Reading an antibody interface with a DUF4160 protein

The target is a DUF4160 domain-containing protein from Alphaproteobacteria, possibly a single domain of the full protein. The antibody meets it at a site formed by a helix, neighbouring strands and short loops.

Target sequence: MATVFHSQRRYRVVVYSNDHPPSHVHVLGKGCEARYRLNCPDGPVSLWDYEGDWAFRHIVELGEEIAARLEACCAAWSRIHG

Starting antibody Fv, heavy and light chains: VH: EVQLQESGPGLVKPGGSLSLSCAASGFTFSDFVMSWVRQTPERGLEWVAYIYKSGVTSYAPSTVKGRFTVSRDNAKNTLYLQMNSLTSEDTAVYYCAAMGYDDDILKGYWGQGTLVTVSS VL: DIQMTQSPASLSASVGDRVTITCRASENVHKFLAWYQQKPGKSPKLLVYNATSLAEGVPSRFSGSGSGTDFSLTISSLQPEDFATYYCQHVLTQPGTFGSGTKLEIK

Co-folded model of the target and the binder:
Amino acid sequence: MATVFHSQRRYRVVVYSNDHPPSHVHVLGKGCEARYRLNCPDGPVSLWDYEGDWAFRHIVELGEEIAARLEACCAAWSRIHG
Amino acid sequence: EVQLQESGPGLVKPGGSLSLSCAASGFTFSDFVMSWVRQTPERGLEWVAYIYKSGVTSYAPSTVKGRFTVSRDNAKNTLYLQMNSLTSEDTAVYYCAAMGYDDDILKGYWGQGTLVTVSS
Amino acid sequence: DIQMTQSPASLSASVGDRVTITCRASENVHKFLAWYQQKPGKSPKLLVYNATSLAEGVPSRFSGSGSGTDFSLTISSLQPEDFATYYCQHVLTQPGTFGSGTKLEIK
Repeated sequence: MATVFHSQRRYRVVVYSNDHPPSHVHVLGKGCEARYRLNCPDGPVSLWDYEGDWAFRHIVELGEEIAARLEACCAAWSRIHG
Repeated sequence: EVQLQESGPGLVKPGGSLSLSCAASGFTFSDFVMSWVRQTPERGLEWVAYIYKSGVTSYAPSTVKGRFTVSRDNAKNTLYLQMNSLTSEDTAVYYCAAMGYDDDILKGYWGQGTLVTVSS
Repeated sequence: DIQMTQSPASLSASVGDRVTITCRASENVHKFLAWYQQKPGKSPKLLVYNATSLAEGVPSRFSGSGSGTDFSLTISSLQPEDFATYYCQHVLTQPGTFGSGTKLEIK
């Protein structure tokens, strides 16, 4: 597991070493988890699925934060999964 | 009162270019995702481009193929769309739209639309 | 791209009728679906977001339902001002594809 960054609301955005394509990140925090497809290298970032009692505003904001850091997320995926 | 007002209608020949603007007031522009959506009777509503609060952009790939550029100026509360290499298939009413959350309440605002005609 | 299949394409109904319009997504959009009303000559107006939440100022006769791929908009007692075209849109982390629309005409 590699942490790519922490969100403004303190969710953790990570890439797991045992994941499979398509390229994606996991978001963890507040008893919740979500996955976002990266569609590397150019996006768009999209929500894949989620678990837990999310505030939907947080899901939308996380999509924006991940998109703003798409290059870093894609680099982390490539470093781990080649 | 919330207002989104697109620049006036445009007539342009095929192969030409046109710039649209959308002036916003009555809400905190910098807190909203902004987008361009176009409409024809035949195709209905089609999203064209959007731009996050951060300035990150996304485009409808099959529709615009690198011909359109969306931008925003948060200091002037203005959204822009640069359209190049226009064809008759780009003829439509173009709407400026804003979307954002106030707590857990989604706000969605639309301009009145502006007609772009691409014709010889 | 996620495709939105909207039905019916057109519908005639009388004032007071209960009407239901449907929208199907080609893949799971969870609850991230919006409904819009558009009257002739006007811009679209947001009616419903997150599949079931009424937008500000929308009359309670409107309701949205569904999750995943199958969604509905219901008007419980049709009023003359509800004569319009209705569109669905998936709205995940960004605005997405619209349905083709349902034109609601009053008999």

Numbering runs sequentially along each chain, without a standard antibody scheme. Antibody residues are marked heavy-chain or light-chain, and their partners belong to the target. The site includes helical F56, R57, I59, V60, G63, E64, A67 and A68, strand residues Y36 and S46 to Y50, and loop residues P44, V45 and A55. All structures and binding effects here are computed and would need experiments to confirm them.

Problem. Heavy-chain S54, in CDR-H2, only grazes A68. Is S54T bad news for predicted binding?

Solution. No, it is neutral news, and the starting design remains the running best. Threonine grazes A68 too, so its extra methyl group seems to find little to do.

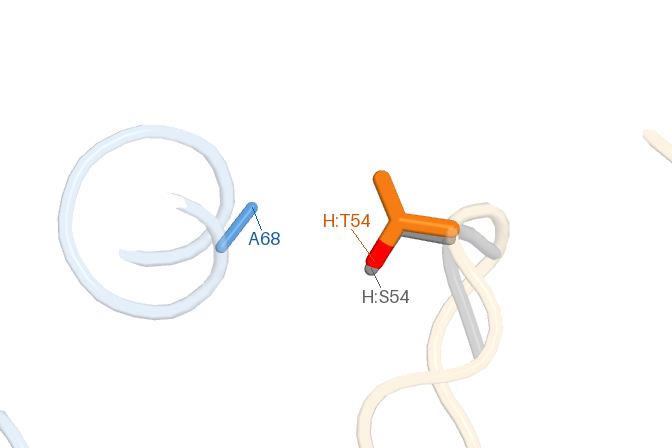
Heavy-chain S54T near A68, with the old side chain gray, the new one orange and target residues blue. Dashes in these pictures mark polar contacts in a single prediction; the description keeps to bonds found in a majority of the models.

Problem. Light-chain F32, in CDR-L1, rests against L47, F56 and I59. Does F32S improve predicted recognition of the target?

Solution. No, predicted recognition worsens sharply, and the mutation is dropped. The mutant has no reliable modelled pose. A small polar serine probably cannot replace a ring that covers this hydrophobic patch.

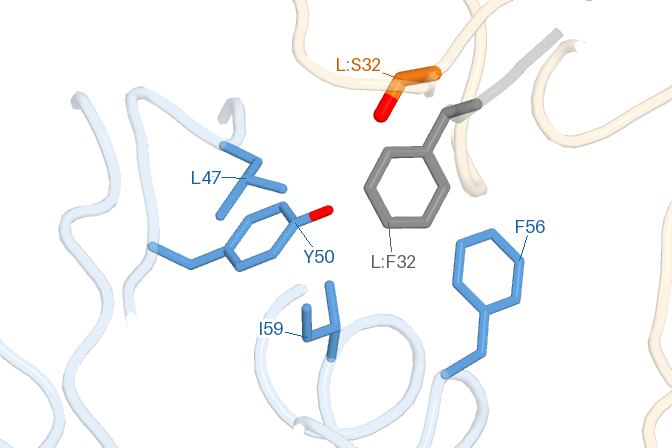
Light-chain F32S with target L47, Y50, F56 and I59.

Problem. Heavy-chain D103, in CDR-H3, hydrogen-bonds to R57 through its backbone. How would you summarise the binding consequence of D103R?

Solution. Predicted binding is essentially unaltered, and the aspartate stays. Arginine makes the same backbone bond, which may explain why reversing the charge costs so little even beside a target arginine.

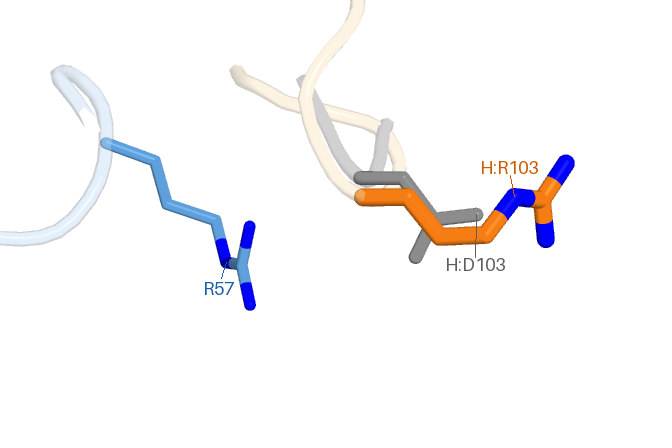
Heavy-chain D103R with target R57.

Problem. Light-chain L92, in CDR-L3, brushes L47 and V60. If L92G were the only difference from the running best, would predicted binding remain the same?

Solution. No, it would increase, and this mutant becomes the running best. Glycine retains only a faint contact with V60. The contacts do not explain the gain, though losing bulk or freeing the backbone may help the loop settle.

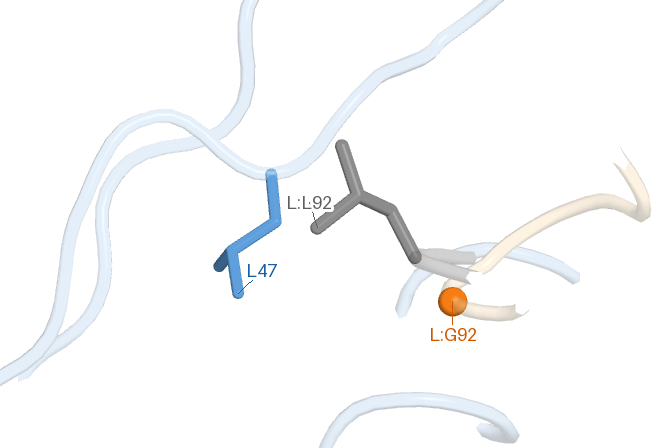
Light-chain L92G with target L47.

Problem. Heavy-chain K53, in CDR-H2, forms a salt bridge with E64 in the starting design but now only skims it. Light-chain H30, in CDR-L1, lies against L47 and Y50 and hydrogen-bonds to the W48 backbone. Is heavy-chain K53Y with light-chain H30Y bad news for binding?

Solution. Yes, predicted binding suffers badly, and neither mutation is kept. No dependable pose emerges. Tyrosine may be too long to reproduce the histidine's bond, and it also removes the lysine's charge, but the two effects cannot be separated.

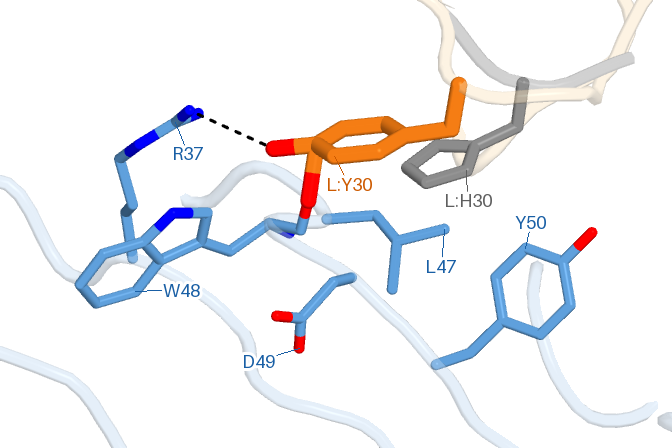
Light-chain H30Y with target R37, L47, W48, D49 and Y50.

Problem. Heavy-chain Y50, in CDR-H2, has no consistent contact with the target. Does Y50D confer better recognition?

Solution. No, predicted recognition is about the same, and the running best stands. Aspartate makes no lasting contact either, which probably explains why so drastic a chemical change passes unnoticed.

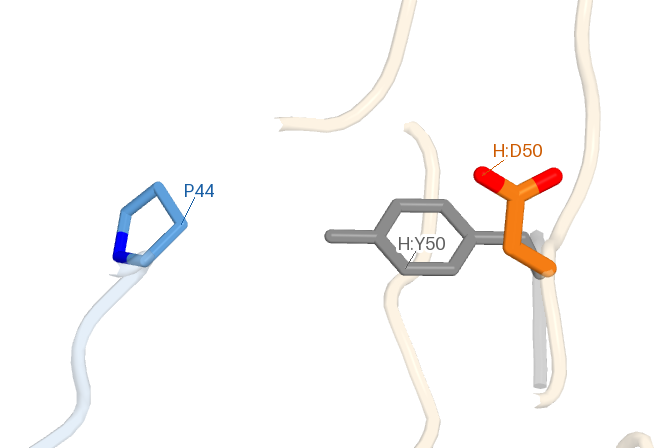
Heavy-chain Y50D with target P44.

Problem. Heavy-chain D104, in CDR-H3, forms a salt bridge with R57, while light-chain Q94, in CDR-L3, lightly touches P44. What is the binding consequence of heavy-chain D104E with light-chain Q94L?

Solution. Predicted binding is reduced, and the pair is discarded. Glutamate preserves the salt bridge and leucine sits more firmly against P44, so the contacts do not account for the loss. Either mutation could be responsible.

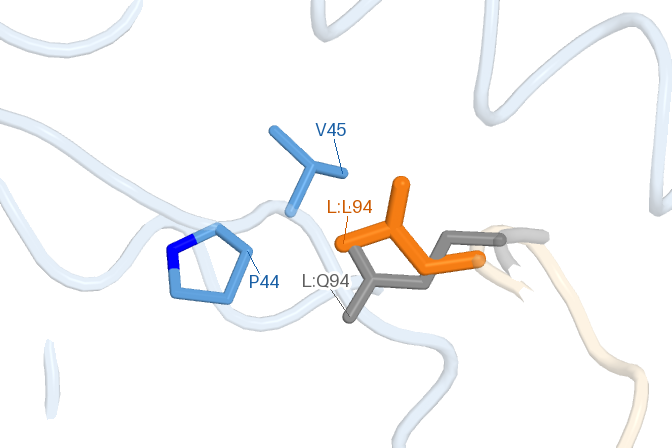
Light-chain Q94L with target P44 and V45.

Problem. Light-chain T93, in CDR-L3, hydrogen-bonds to the V45 backbone and lies against G63. With T93V as the only change, would predicted binding stay the same?

Solution. No, it would rise, and T93V joins L92G in the running best. Valine keeps the G63 contact and reaches Y36. The bond to V45 disappears, as does the backbone bond from heavy-chain D103 to R57. Valine has nearly threonine's shape with a methyl replacing the hydroxyl, so this spot appears to favor a compact nonpolar group over that hydrogen bond.

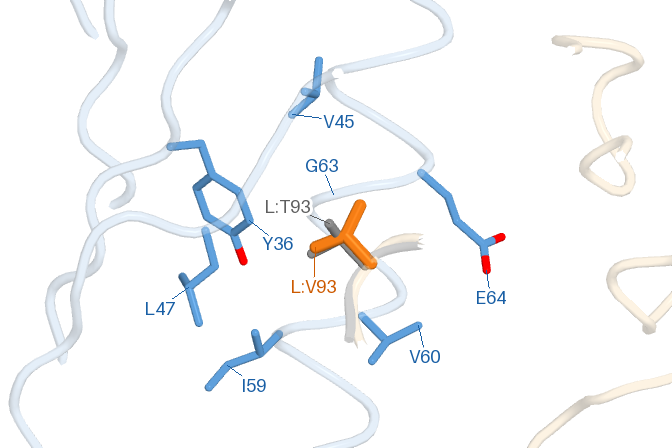
Light-chain T93V with target Y36, V45, L47, I59, V60, G63 and E64.

Problem. Heavy-chain D104 pairs with R57, and light-chain N50, in CDR-L2, leans on F56. Does heavy-chain D104E with light-chain N50M spell trouble for binding?

Solution. Yes, predicted binding falls steeply, and both are left behind. Each new residue keeps its predecessor's partner. Around them, light-chain K31 loses F56, heavy-chain Y101 gains it, and light-chain F32 picks up target Y50. The longer side chains may disturb the fit around F56, although neither can be blamed alone.

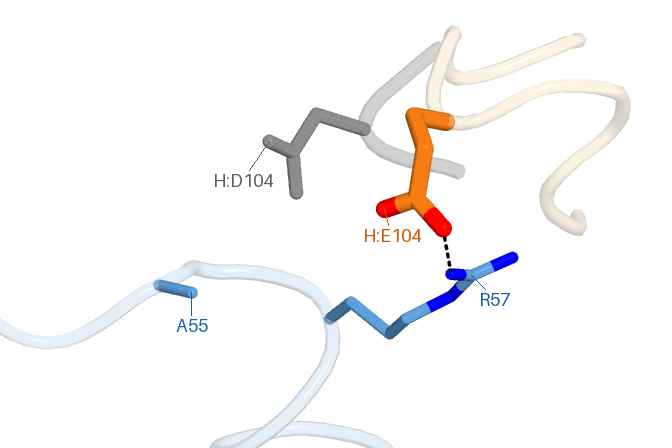
Heavy-chain D104E with target A55 and R57.

Problem. Heavy-chain D104 holds R57 in a salt bridge. Does D104N improve recognition of the target?

Solution. No, predicted recognition worsens, so the aspartate stays. Asparagine is similar in size and still hydrogen-bonds to R57, but it is neutral. The lost charge attraction is the likely cost.

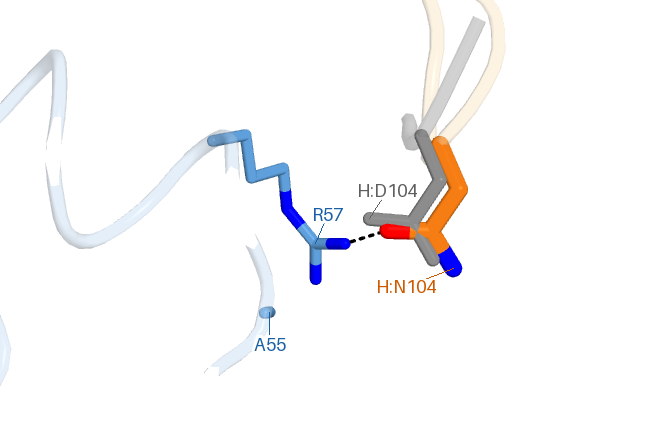
Heavy-chain D104N with target A55 and R57.

Problem. Heavy-chain Y101, in CDR-H3, lies against R57 and V60. In short, what does Y101W do to binding?

Solution. Predicted binding is greatly reduced, and tyrosine is retained. Tryptophan keeps R57 but loses V60, and heavy-chain Y52 loses its contact with A67. The larger ring probably fits poorly against the helix and shifts the neighbouring loop.

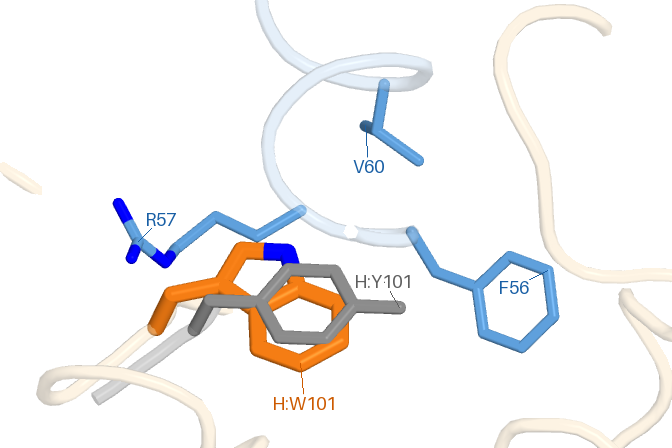
Heavy-chain Y101W with target F56, R57 and V60.

Problem. Light-chain V93 contacts Y36 and G63, and light-chain Q94 now rests on P44. If V93L and Q94L were the only differences from the running best, would predicted binding hold steady?

Solution. No, it would drop a long way, and neither is adopted. Light-chain L93 adds V45, S46 and I59 to the valine's partners, while light-chain L94 only skims P44. The extra contacts may reflect crowding, but Q94L also appears in an earlier weaker mutant, so the cause is unresolved.

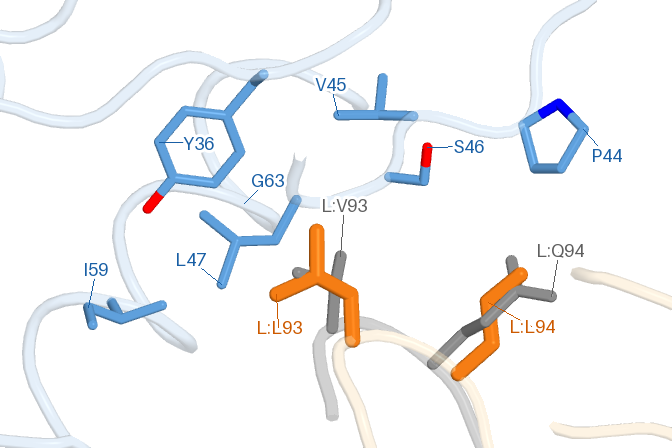
Light-chain V93L and Q94L with target Y36, P44, V45, S46, L47, I59 and G63.

Problem. Heavy-chain G100, in CDR-H3, makes no persistent target contact. Is G100Y bad news for binding?

Solution. Yes, predicted binding suffers, and the glycine stays. Tyrosine just reaches R57, and the contacts along the loop change. Heavy-chain Y101 gains F56, heavy-chain D103 makes a backbone-to-backbone bond with R57, and heavy-chain D104 trades its R57 salt bridge for a bond to the F56 backbone. As with D104N, losing that bridge plausibly explains the decline.

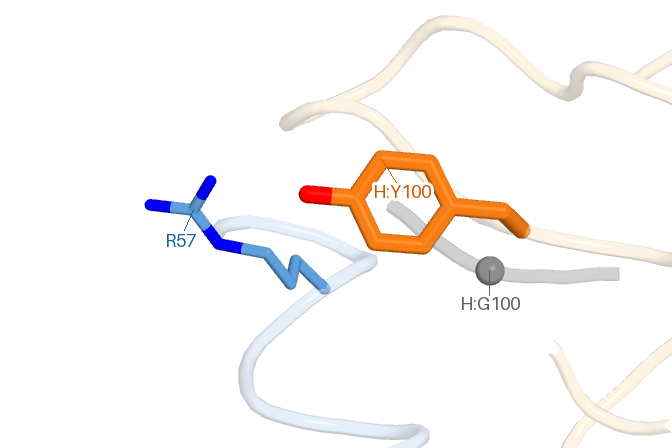
Heavy-chain G100Y with target R57.

Problem. Heavy-chain D104 pairs with R57, and light-chain F32 covers L47, F56 and I59. Does heavy-chain D104E with light-chain F32Y give better recognition?

Solution. No, predicted recognition is much worse, and the running best is unchanged. The complex cannot be modelled with confidence. A hydroxyl may be unwelcome on the hydrophobic patch, but every mutant containing D104E has also lost ground, so F32Y is not necessarily the cause.

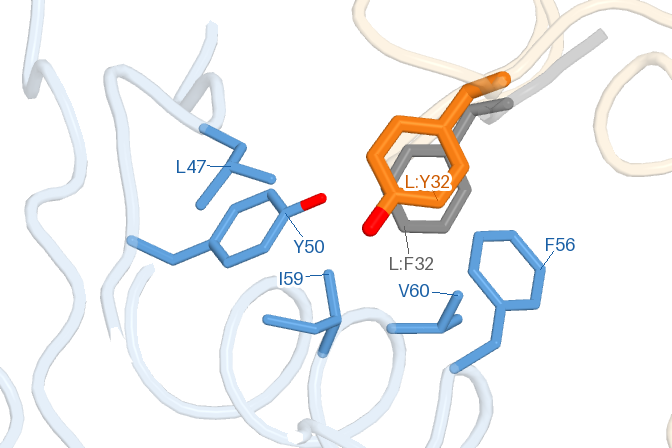
Light-chain F32Y with target L47, Y50, F56, I59 and V60.

Problem. Heavy-chain D103 now makes only glancing contact with R57. How would you sum up the effect of D103S on binding?

Solution. Predicted binding is about level, and the mutation is not taken up. Serine touches R57 just as lightly. Together with D103R, this suggests that the side chain here matters little.

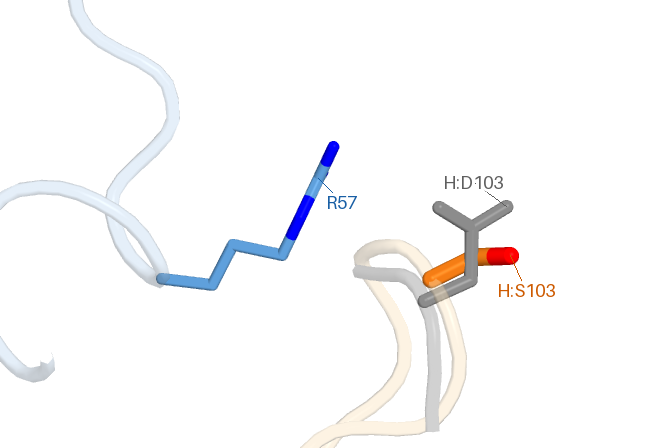
Heavy-chain D103S with target R57.

Problem. Heavy-chain Y52, in CDR-H2, lies against E64 and A67, while light-chain P95, in CDR-L3, has no regular target contact. With heavy-chain Y52F and light-chain P95T, would predicted binding remain the same?

Solution. No, it would increase, and both enter the running best. Phenylalanine keeps E64 but loses A67, and threonine still makes no regular contact. Nearby, light-chain V93 gains S46, and light-chain Q94 gains a hydrogen bond to the V45 backbone. Removing proline may let CDR-L3 adjust, but neither mutation is tried alone, so the credit belongs to the pair.

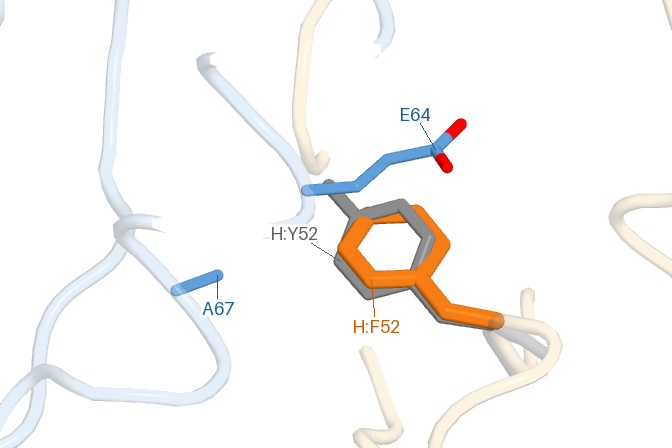
Heavy-chain Y52F with target E64 and A67.

That mutant is the best design overall, carrying heavy-chain Y52F and light-chain L92G, T93V and P95T. Its predicted binding is far better than that of the starting design, and its interface is modelled with confidence.

Final sequence: VH: EVQLQESGPGLVKPGGSLSLSCAASGFTFSDFVMSWVRQTPERGLEWVAYIFKSGVTSYAPSTVKGRFTVSRDNAKNTLYLQMNSLTSEDTAVYYCAAMGYDDDILKGYWGQGTLVTVSS VL: DIQMTQSPASLSASVGDRVTITCRASENVHKFLAWYQQKPGKSPKLLVYNATSLAEGVPSRFSGSGSGTDFSLTISSLQPEDFATYYCQHVGVQTGTFGSGTKLEIK

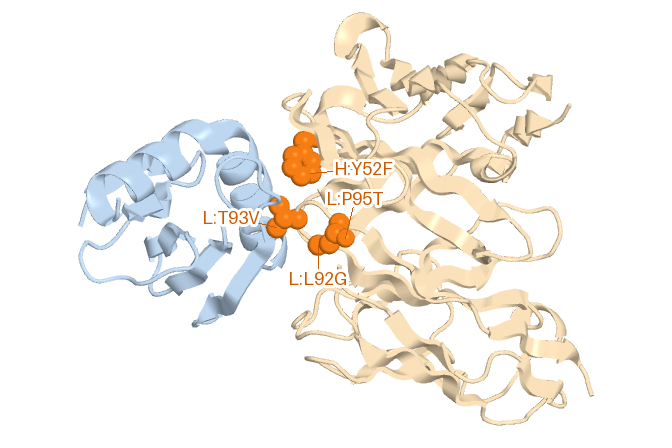
The final complex, with the target pale blue, the antibody pale orange and side chains that differ from the start as orange spheres.

For this target, the predictions favor an aromatic cover over the hydrophobic patch and an acid facing R57. Light-chain F32 supplies the cover across L47, F56, I59 and V60, with light-chain K31 and N50 flanking F56 and light-chain H30 bonding to the W48 backbone. Heavy-chain D104 supplies the acid, and heavy-chain Y101 spans R57 and V60. Heavy-chain D103 also forms a salt bridge with R57 in the final model, although it tolerates replacement in earlier designs, as do heavy-chain Y50 and S54.

In CDR-L3, the predictions favor glycine at light-chain 92 and a compact nonpolar valine at 93, with Q94 bonding to the V45 backbone. Light-chain T95 and heavy-chain F52 are supported only together; the latter meets E64, while heavy-chain V56 covers A67 and A68.

The predictions argue against a small polar residue at light-chain 32, a neutral one at heavy-chain 104, and added bulk at heavy-chain 100 or 101. Larger side chains at heavy-chain 53 and 104 and light-chain 30, 32, 50 and 93, and leucine at light-chain 94, also call for caution, though they fare poorly only in combinations that leave their individual effects unknown.